# Designing a minibinder against prefoldin subunit beta

How does a small protein hold on to a surface that is part β-strand and part helix? A strand offers backbone hydrogen bonds, while the side chains around it mix hydrocarbon that favors burial with charges that need water or a partner. That is the problem posed by our target, prefoldin subunit beta from an unclassified Methanosphaera. Every structure and binding outcome here is computed, and none is measured.

Target sequence: MDMPQNVQEQLNQFQQVQQQAQSIAMQKQTVTLQINEAKKALDELSKTDDDRDVYRTSGPLLIKTTKADSESELKDNIEMLEIRQKTIEKQEKRIASRLEELQESLQSAMNQMQQ

Starting binder, 93 residues: SDPITITITVILEDGGVRTVTITIDDDKPEPSPVRLPLSSGFIIVDTNNPGVEIDFDPDKGILPITANKFEIKIYVDEETGLLVIEIEPLDDS

The binder's fourth strand, which includes Gly41 and Ile43, pairs with the target's strand at Thr57 and Tyr55. All substitutions are in the binder. Each candidate is built on the best design so far and compared with it, and its substitutions carry forward only if it takes that place.

1. We begin with p.Phe42Met + p.Leu63Phe + p.Leu83Met. Predicted binding is greatly reduced. The original Phe42, on the pairing strand, lies against target Val54, Arg56, Ser70 and Glu73, while Leu63 meets target Tyr55 and Leu83 grazes target Thr57. Losing the ring at 42 may matter, but no reliable complex emerges to tell us.

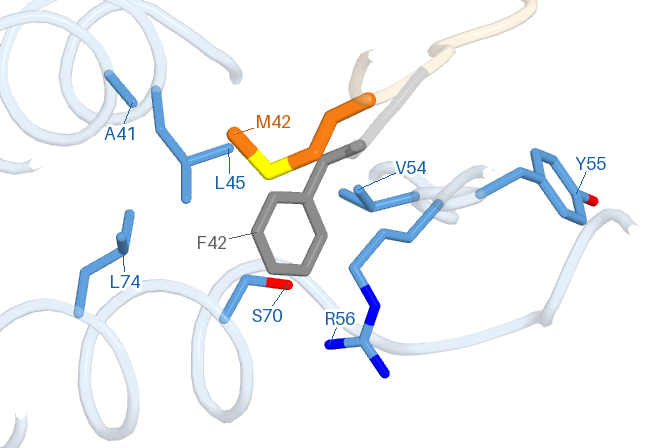
Close-up of p.Phe42Met near target Val54, Arg56 and Ser70, with the old side chain gray, the new one orange and target residues blue. Dashes in these pictures mark polar contacts in a single prediction; the text goes by what most predictions agree on, which may be fewer bonds.

2. With p.Ile11Val + p.Phe56Met + p.Leu63Glu, predicted binding falls sharply, and the binder's placement is uncertain. Previously, Ile11 covered the target's helical Ala41 and Leu45, and the loop residue Phe56 shared target Tyr55 with Leu63. Trimming these hydrophobic groups and adding a charge plausibly weakens both patches.

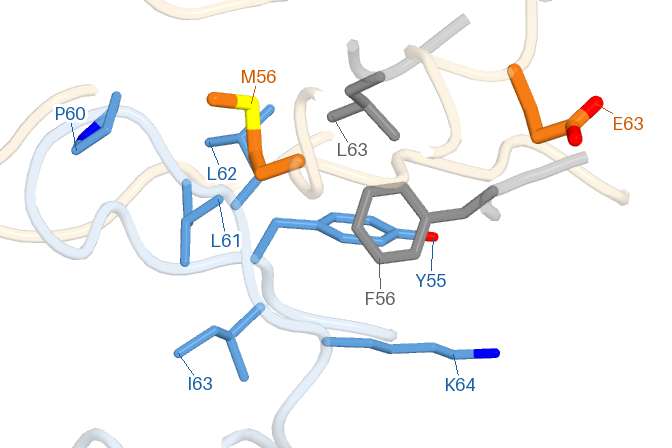
Positions of p.Phe56Met + p.Leu63Glu near target Tyr55 and Leu62, with the variant laid onto the earlier pose.

3. Next comes p.Ile11Val + p.Asp46Phe + p.Ile54Val, which greatly reduces predicted binding. Phenylalanine cannot reproduce the salt bridge from Asp46 to target Arg52, Ile11 is shortened again, and Ile54 only brushed target Tyr55. Without a dependable model, we cannot apportion the loss.

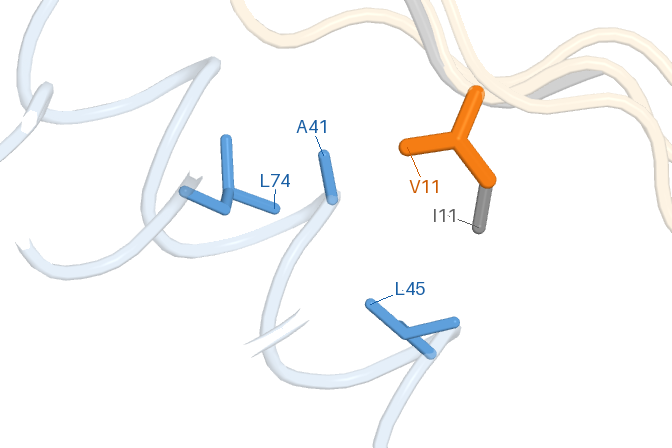
The p.Ile11Val substitution near target Ala41 and Leu45, overlaid on the earlier pose.

4. For p.Glu13His + p.Phe42His + p.Phe56Val, predicted binding is much reduced. No convincing arrangement is found. The acid that paired with target Arg56 is gone, along with both interface phenyl rings, so charge pairing and burial may suffer together.

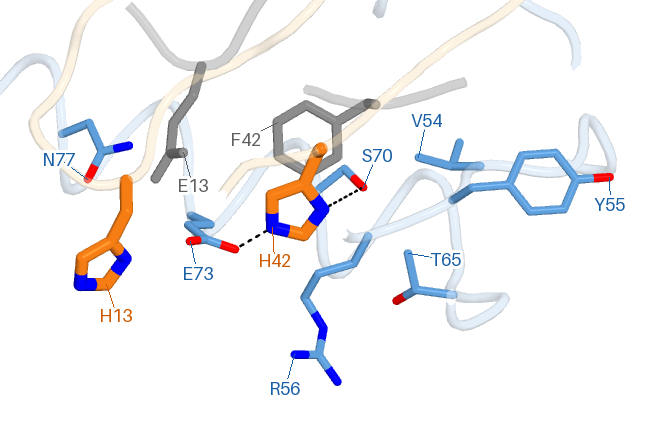
Close-up of p.Phe42His + p.Glu13His beside target Val54, Arg56 and Glu73.

5. The candidate p.Ile44Val + p.Phe56Leu + p.Val76Ile has reduced predicted binding. All three positions keep their partners, including target Thr48 and Val54 for residue 44. Binder Ile43 shifts from target Tyr55 to Leu62, but the contacts offer no clear explanation.

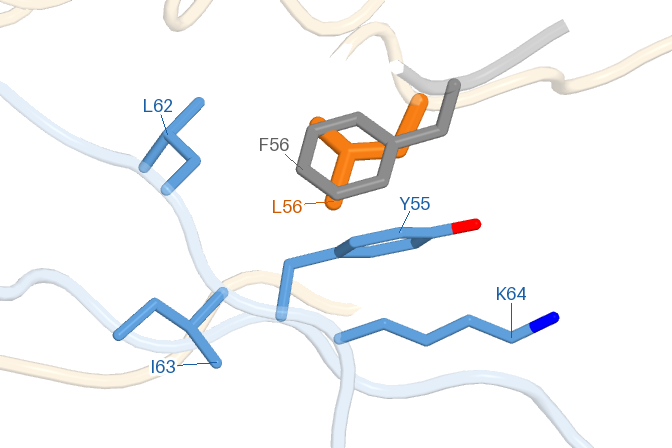
Close-up of p.Phe56Leu with target Tyr55, Leu62, Ile63 and Lys64.

6. With p.Glu13Asp + p.Ile54Leu + p.Leu63Lys, predicted binding is reduced. Asp13 keeps the salt bridge to target Arg56, and Leu54 remains peripheral. Lys63, however, loses leucine's contact with target Tyr55, suggesting that this aromatic face prefers an uncharged neighbor.

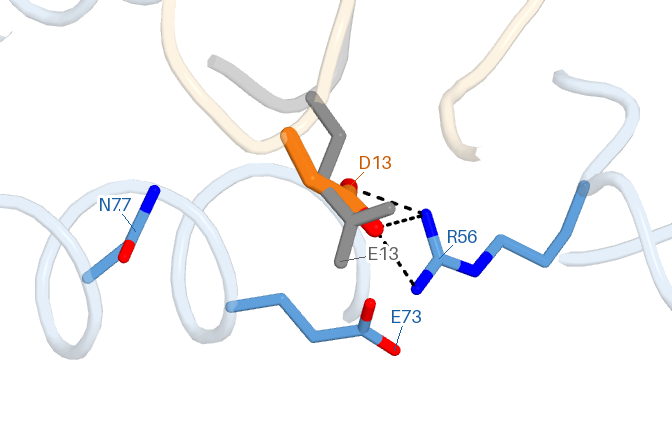
The p.Glu13Asp substitution beside target Arg56, Glu73 and Asn77.

7. Now take p.Gly15His + p.Phe42Gly + p.Phe56Met. Predicted binding drops steeply, with no trustworthy placement. Glycine removes the whole side chain at 42, methionine replaces the ring at 56, and histidine adds bulk near target Glu37, Ala38 and Ala41. Any of these could contribute.

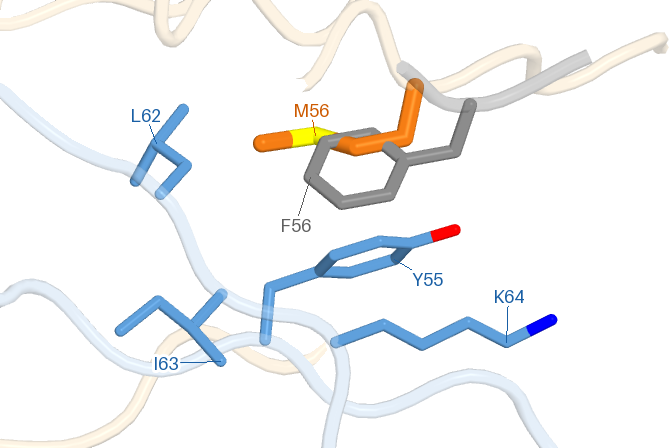
Close-up of p.Phe56Met near target Tyr55, Leu62 and Lys64.

8. The combination p.Asp14Tyr + p.Leu38Met + p.Ser40Glu improves predicted binding. These loop positions previously made little or no contact. Now Tyr14 rests against the target's helical Gln34 and Leu81, Met38 reaches target Thr57, and Glu40 lies loosely along target Arg56 to Gly59. Binder Gly41 also gains a hydrogen bond to target Arg56. A broader footprint probably helps, and all three substitutions carry forward.

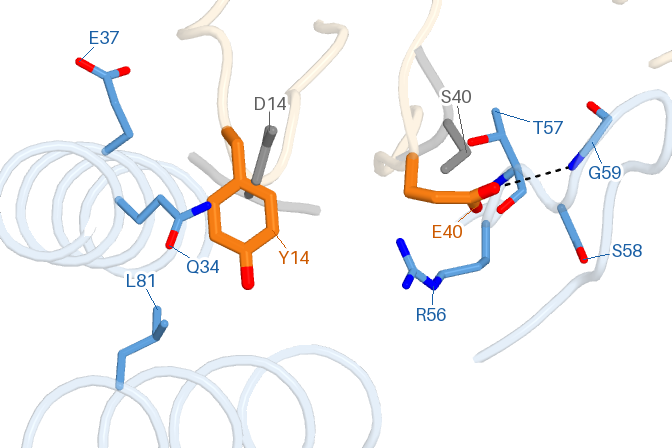
Close-up of p.Asp14Tyr + p.Ser40Glu with target Gln34, Leu81 and Arg56 to Gly59.

9. After p.Tyr14Asn + p.Phe42Trp + p.Phe56Leu, predicted binding is essentially unchanged. Asn14 gives up tyrosine's helix contacts, and Leu56 trades target Tyr55 for Ile63. Trp42 retains its predecessor's neighbors and adds a hydrogen bond to target Ser70. Gains and losses may cancel, and the best design so far stands.

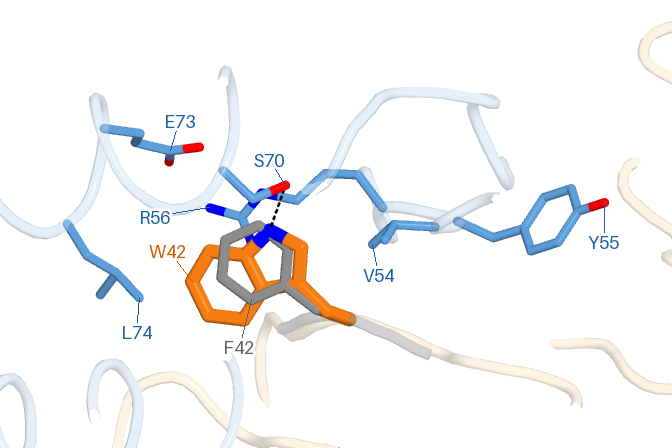
The p.Phe42Trp substitution among target Val54, Arg56, Ser70 and Leu74.

10. With p.Gly41Gln + p.Phe56Gln + p.Gly61Ile, predicted binding is greatly reduced. The complex cannot be modelled with confidence. Gly41 had bonded to target Arg56 and Thr57, and Gly61 lay near target Pro60 and Leu62. Added bulk there could hinder approach, while polar Gln56 may cover target Tyr55 poorly.

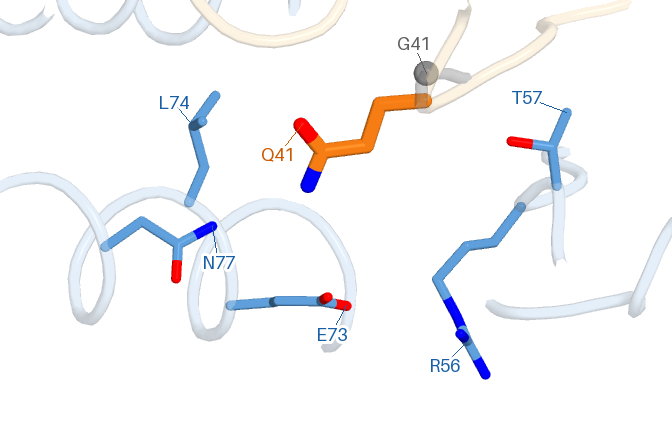
Close-up of p.Gly41Gln near target Arg56 and Thr57.

11. Predicted binding for p.Ser39Tyr + p.Phe42Ile + p.Glu78Gly is reduced. Tyr39 loses serine's hydrogen bond to target Thr57, Gly78 leaves target Pro60, and Ile42 retains only target Ser70. Binder Glu13 and Tyr14 lose contacts too. A branched side chain at 42 seems unable to span what a ring does.

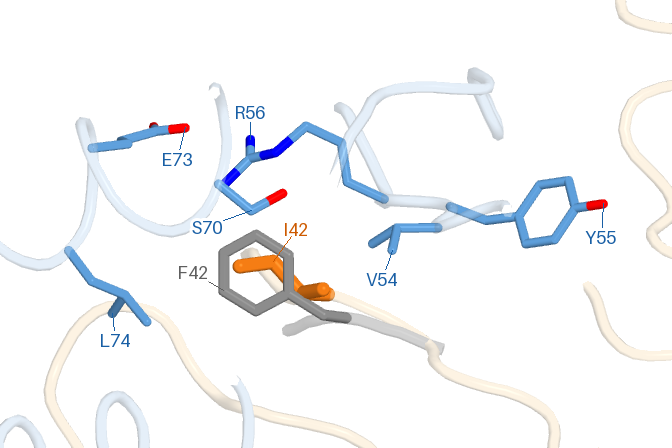
The p.Phe42Ile substitution with target Val54, Arg56, Ser70 and Leu74.

12. The set p.Gly41Gln + p.Ile62Met + p.Val76Leu reduces predicted binding. Gln41 still pairs with target Thr57 but loses the bond to target Arg56, and Met62 stays marginal. Leu76 extends to target Thr57 and Leu61, while binder Glu78 slips off target Pro60. Glycine may simply fit the pairing strand better.

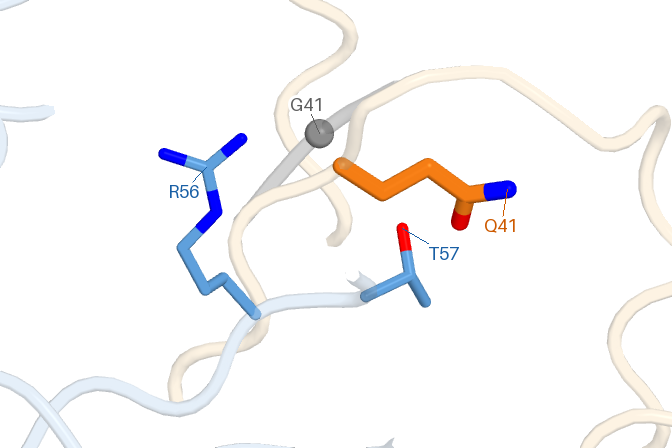
Close-up of p.Gly41Gln beside target Arg56 and Thr57.

13. With p.Glu13Arg + p.Gly15Ala + p.Glu40Met, predicted binding declines. Arg13 forms a salt bridge with target Glu73, replacing the one to target Arg56. Met40 also meets target Glu73, and Ala15 remains at the fringe. Removing two acids near the target's arginine may cost more than the new pair returns.

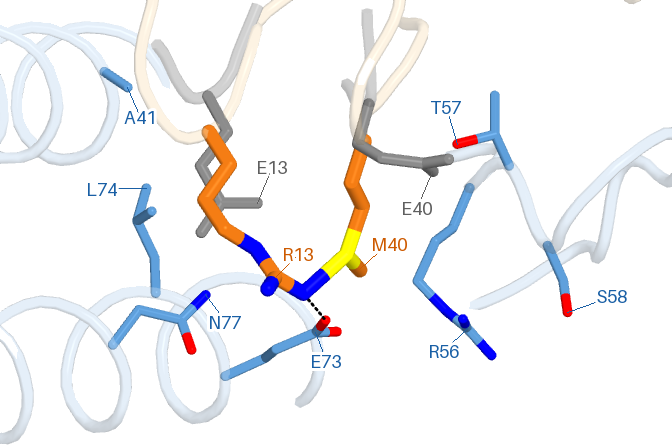
Close-up of p.Glu13Arg + p.Glu40Met around target Arg56, Glu73 and Asn77.

14. For p.Phe42Tyr + p.Asp46Glu + p.Val76Ile, predicted binding is improved. Tyr42 keeps the ring's contacts and adds a hydrogen bond to target Glu73. The longer Glu46 lies along target Arg52 while preserving the salt bridge, and Ile76 touches target Thr57 as well as Pro60. Each plausibly extends an existing interaction, and together they give the new best design so far.

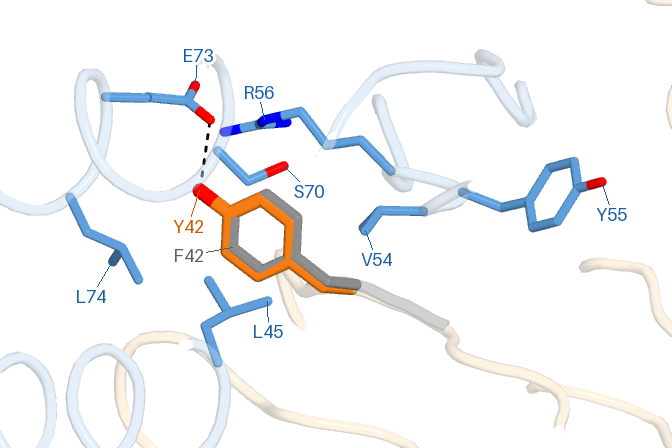
The p.Phe42Tyr substitution among target Val54, Arg56, Glu73 and Leu74.

15. Then p.Glu13Ala + p.Glu40Ser + p.Tyr42Trp gives reduced predicted binding. Both glutamates had formed salt bridges with target Arg56, and both bridges disappear. Trp42 bonds to target Ser70 instead of Glu73. Since tryptophan appeared without net loss in candidate 9, the missing acids are the likelier cause.

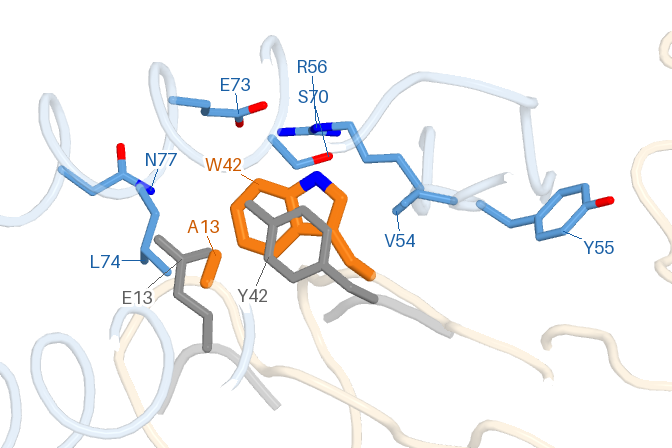
Close-up of p.Tyr42Trp + p.Glu13Ala near target Arg56, Ser70 and Asn77.

16. With p.Ser39Ile + p.Ile44Gln + p.Phe56Arg, predicted binding is reduced. Ile39 remains peripheral, and Gln44 bonds to target Thr48 but leaves target Arg52. The binder's new Arg56 pairs with target Asp53, abandoning target Tyr55 and Leu62, and binder Glu40 loses its salt bridge. The new polar links apparently fail to repay these losses.

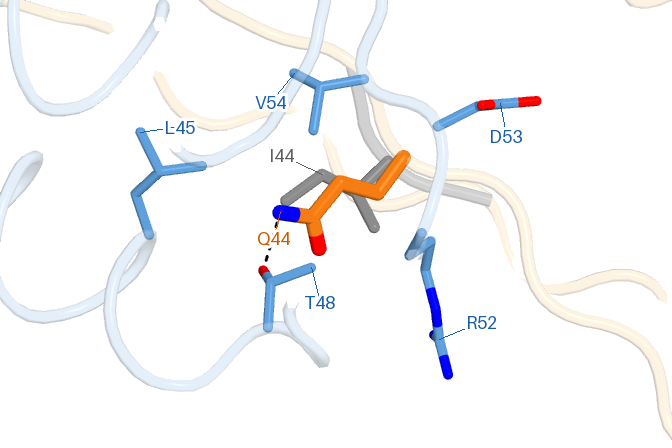
The p.Ile44Gln substitution near target Thr48, Arg52 and Val54.

17. The candidate p.Leu12Val + p.Gly41Glu + p.Glu46Gln shows a large reduction in predicted binding. Neutral Gln46 loses the salt bridge to target Arg52, and binder Glu40 loses its own to target Arg56. Glu41 retains only backbone pairing with target Thr57, and Val12 still just grazes target Ala41. Lost charge pairing is a plausible cause.

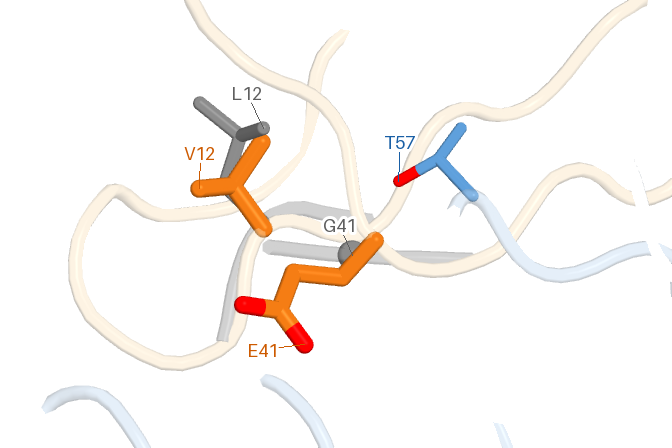
Close-up of p.Gly41Glu + p.Leu12Val with target Thr57.

18. For p.Leu12Thr + p.Val17Ile + p.Phe56Met, predicted binding is far lower. Positions 12 and 17 keep their neighbors, but Met56 holds only target Leu62, letting go of Tyr55 and Lys64. That may contribute, although Leu56 lost target Tyr55 in candidate 9 without net harm. Replacing Leu12 might also disturb the binder's first strand.

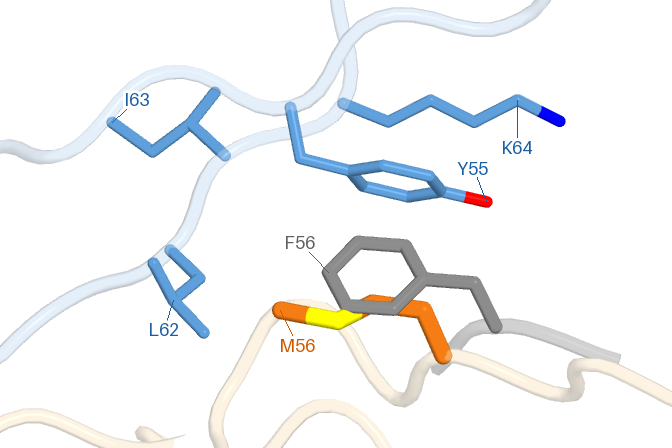
The p.Phe56Met substitution beside target Tyr55, Leu62 and Lys64.

19. With p.Val17Thr + p.Gly61Ser + p.Phe70Met, predicted binding improves. Where glycine only skimmed the surface, Ser61 meets target Leu61 and hydrogen-bonds to the backbone of target Leu62. Thr17 stays against target Glu44, and Met70 makes no lasting target contact. Serine offers the most visible explanation, though it is not tested alone, and all three are kept.

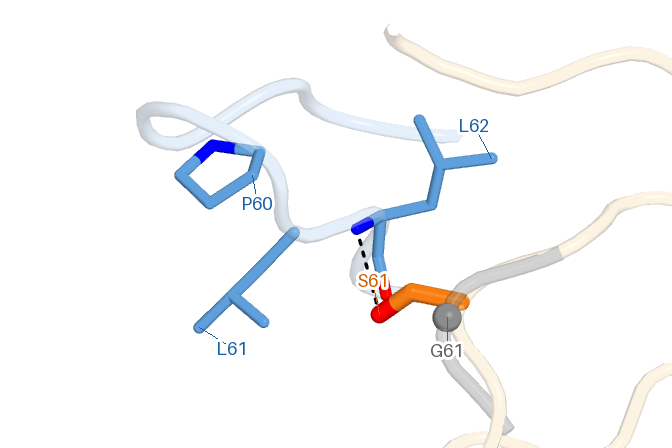
Close-up of p.Gly61Ser with target Pro60, Leu61 and Leu62.

Candidate 19 is the overall best, combining the substitutions from candidates 8, 14 and 19. Its interface is modelled confidently, and its predicted binding is greatly improved over the start.

Final binder: SDPITITITVILEYGGTRTVTITIDDDKPEPSPVRLPMSEGYIIVETNNPGVEIDFDPDKSILPITANKMEIKIYIDEETGLLVIEIEPLDDS

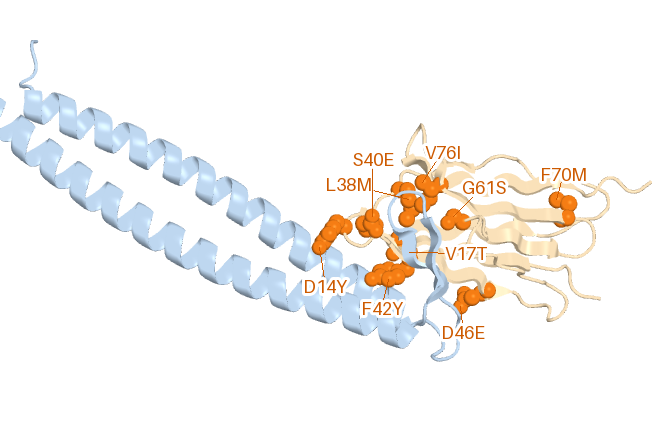
The final complex, with the target pale blue, the binder pale orange and side chains that differ from the start as orange spheres.

So what does this target want? Because substitutions came in groups, individual preferences are inferences. The predictions favor strand pairing through binder Gly41 and Ile43, with a large aromatic at 42, preferably tyrosine reaching target Glu73. They favor glutamates at binder 13 and 40 for target Arg56, and at 46 for target Arg52.

Around that center, they favor hydrophobic cover from binder Ile11, Ile44 and Ile76, with Phe56 and Leu63 over target Tyr55. At the edges, binder Tyr14 and Met38 add surface, and Ser61 supplies a small hydrogen-bond donor. The predictions argue against adding a side chain at binder 41, losing the large ring at 42, removing the acids, replacing Leu12, or putting charged or polar groups at 56 and 63.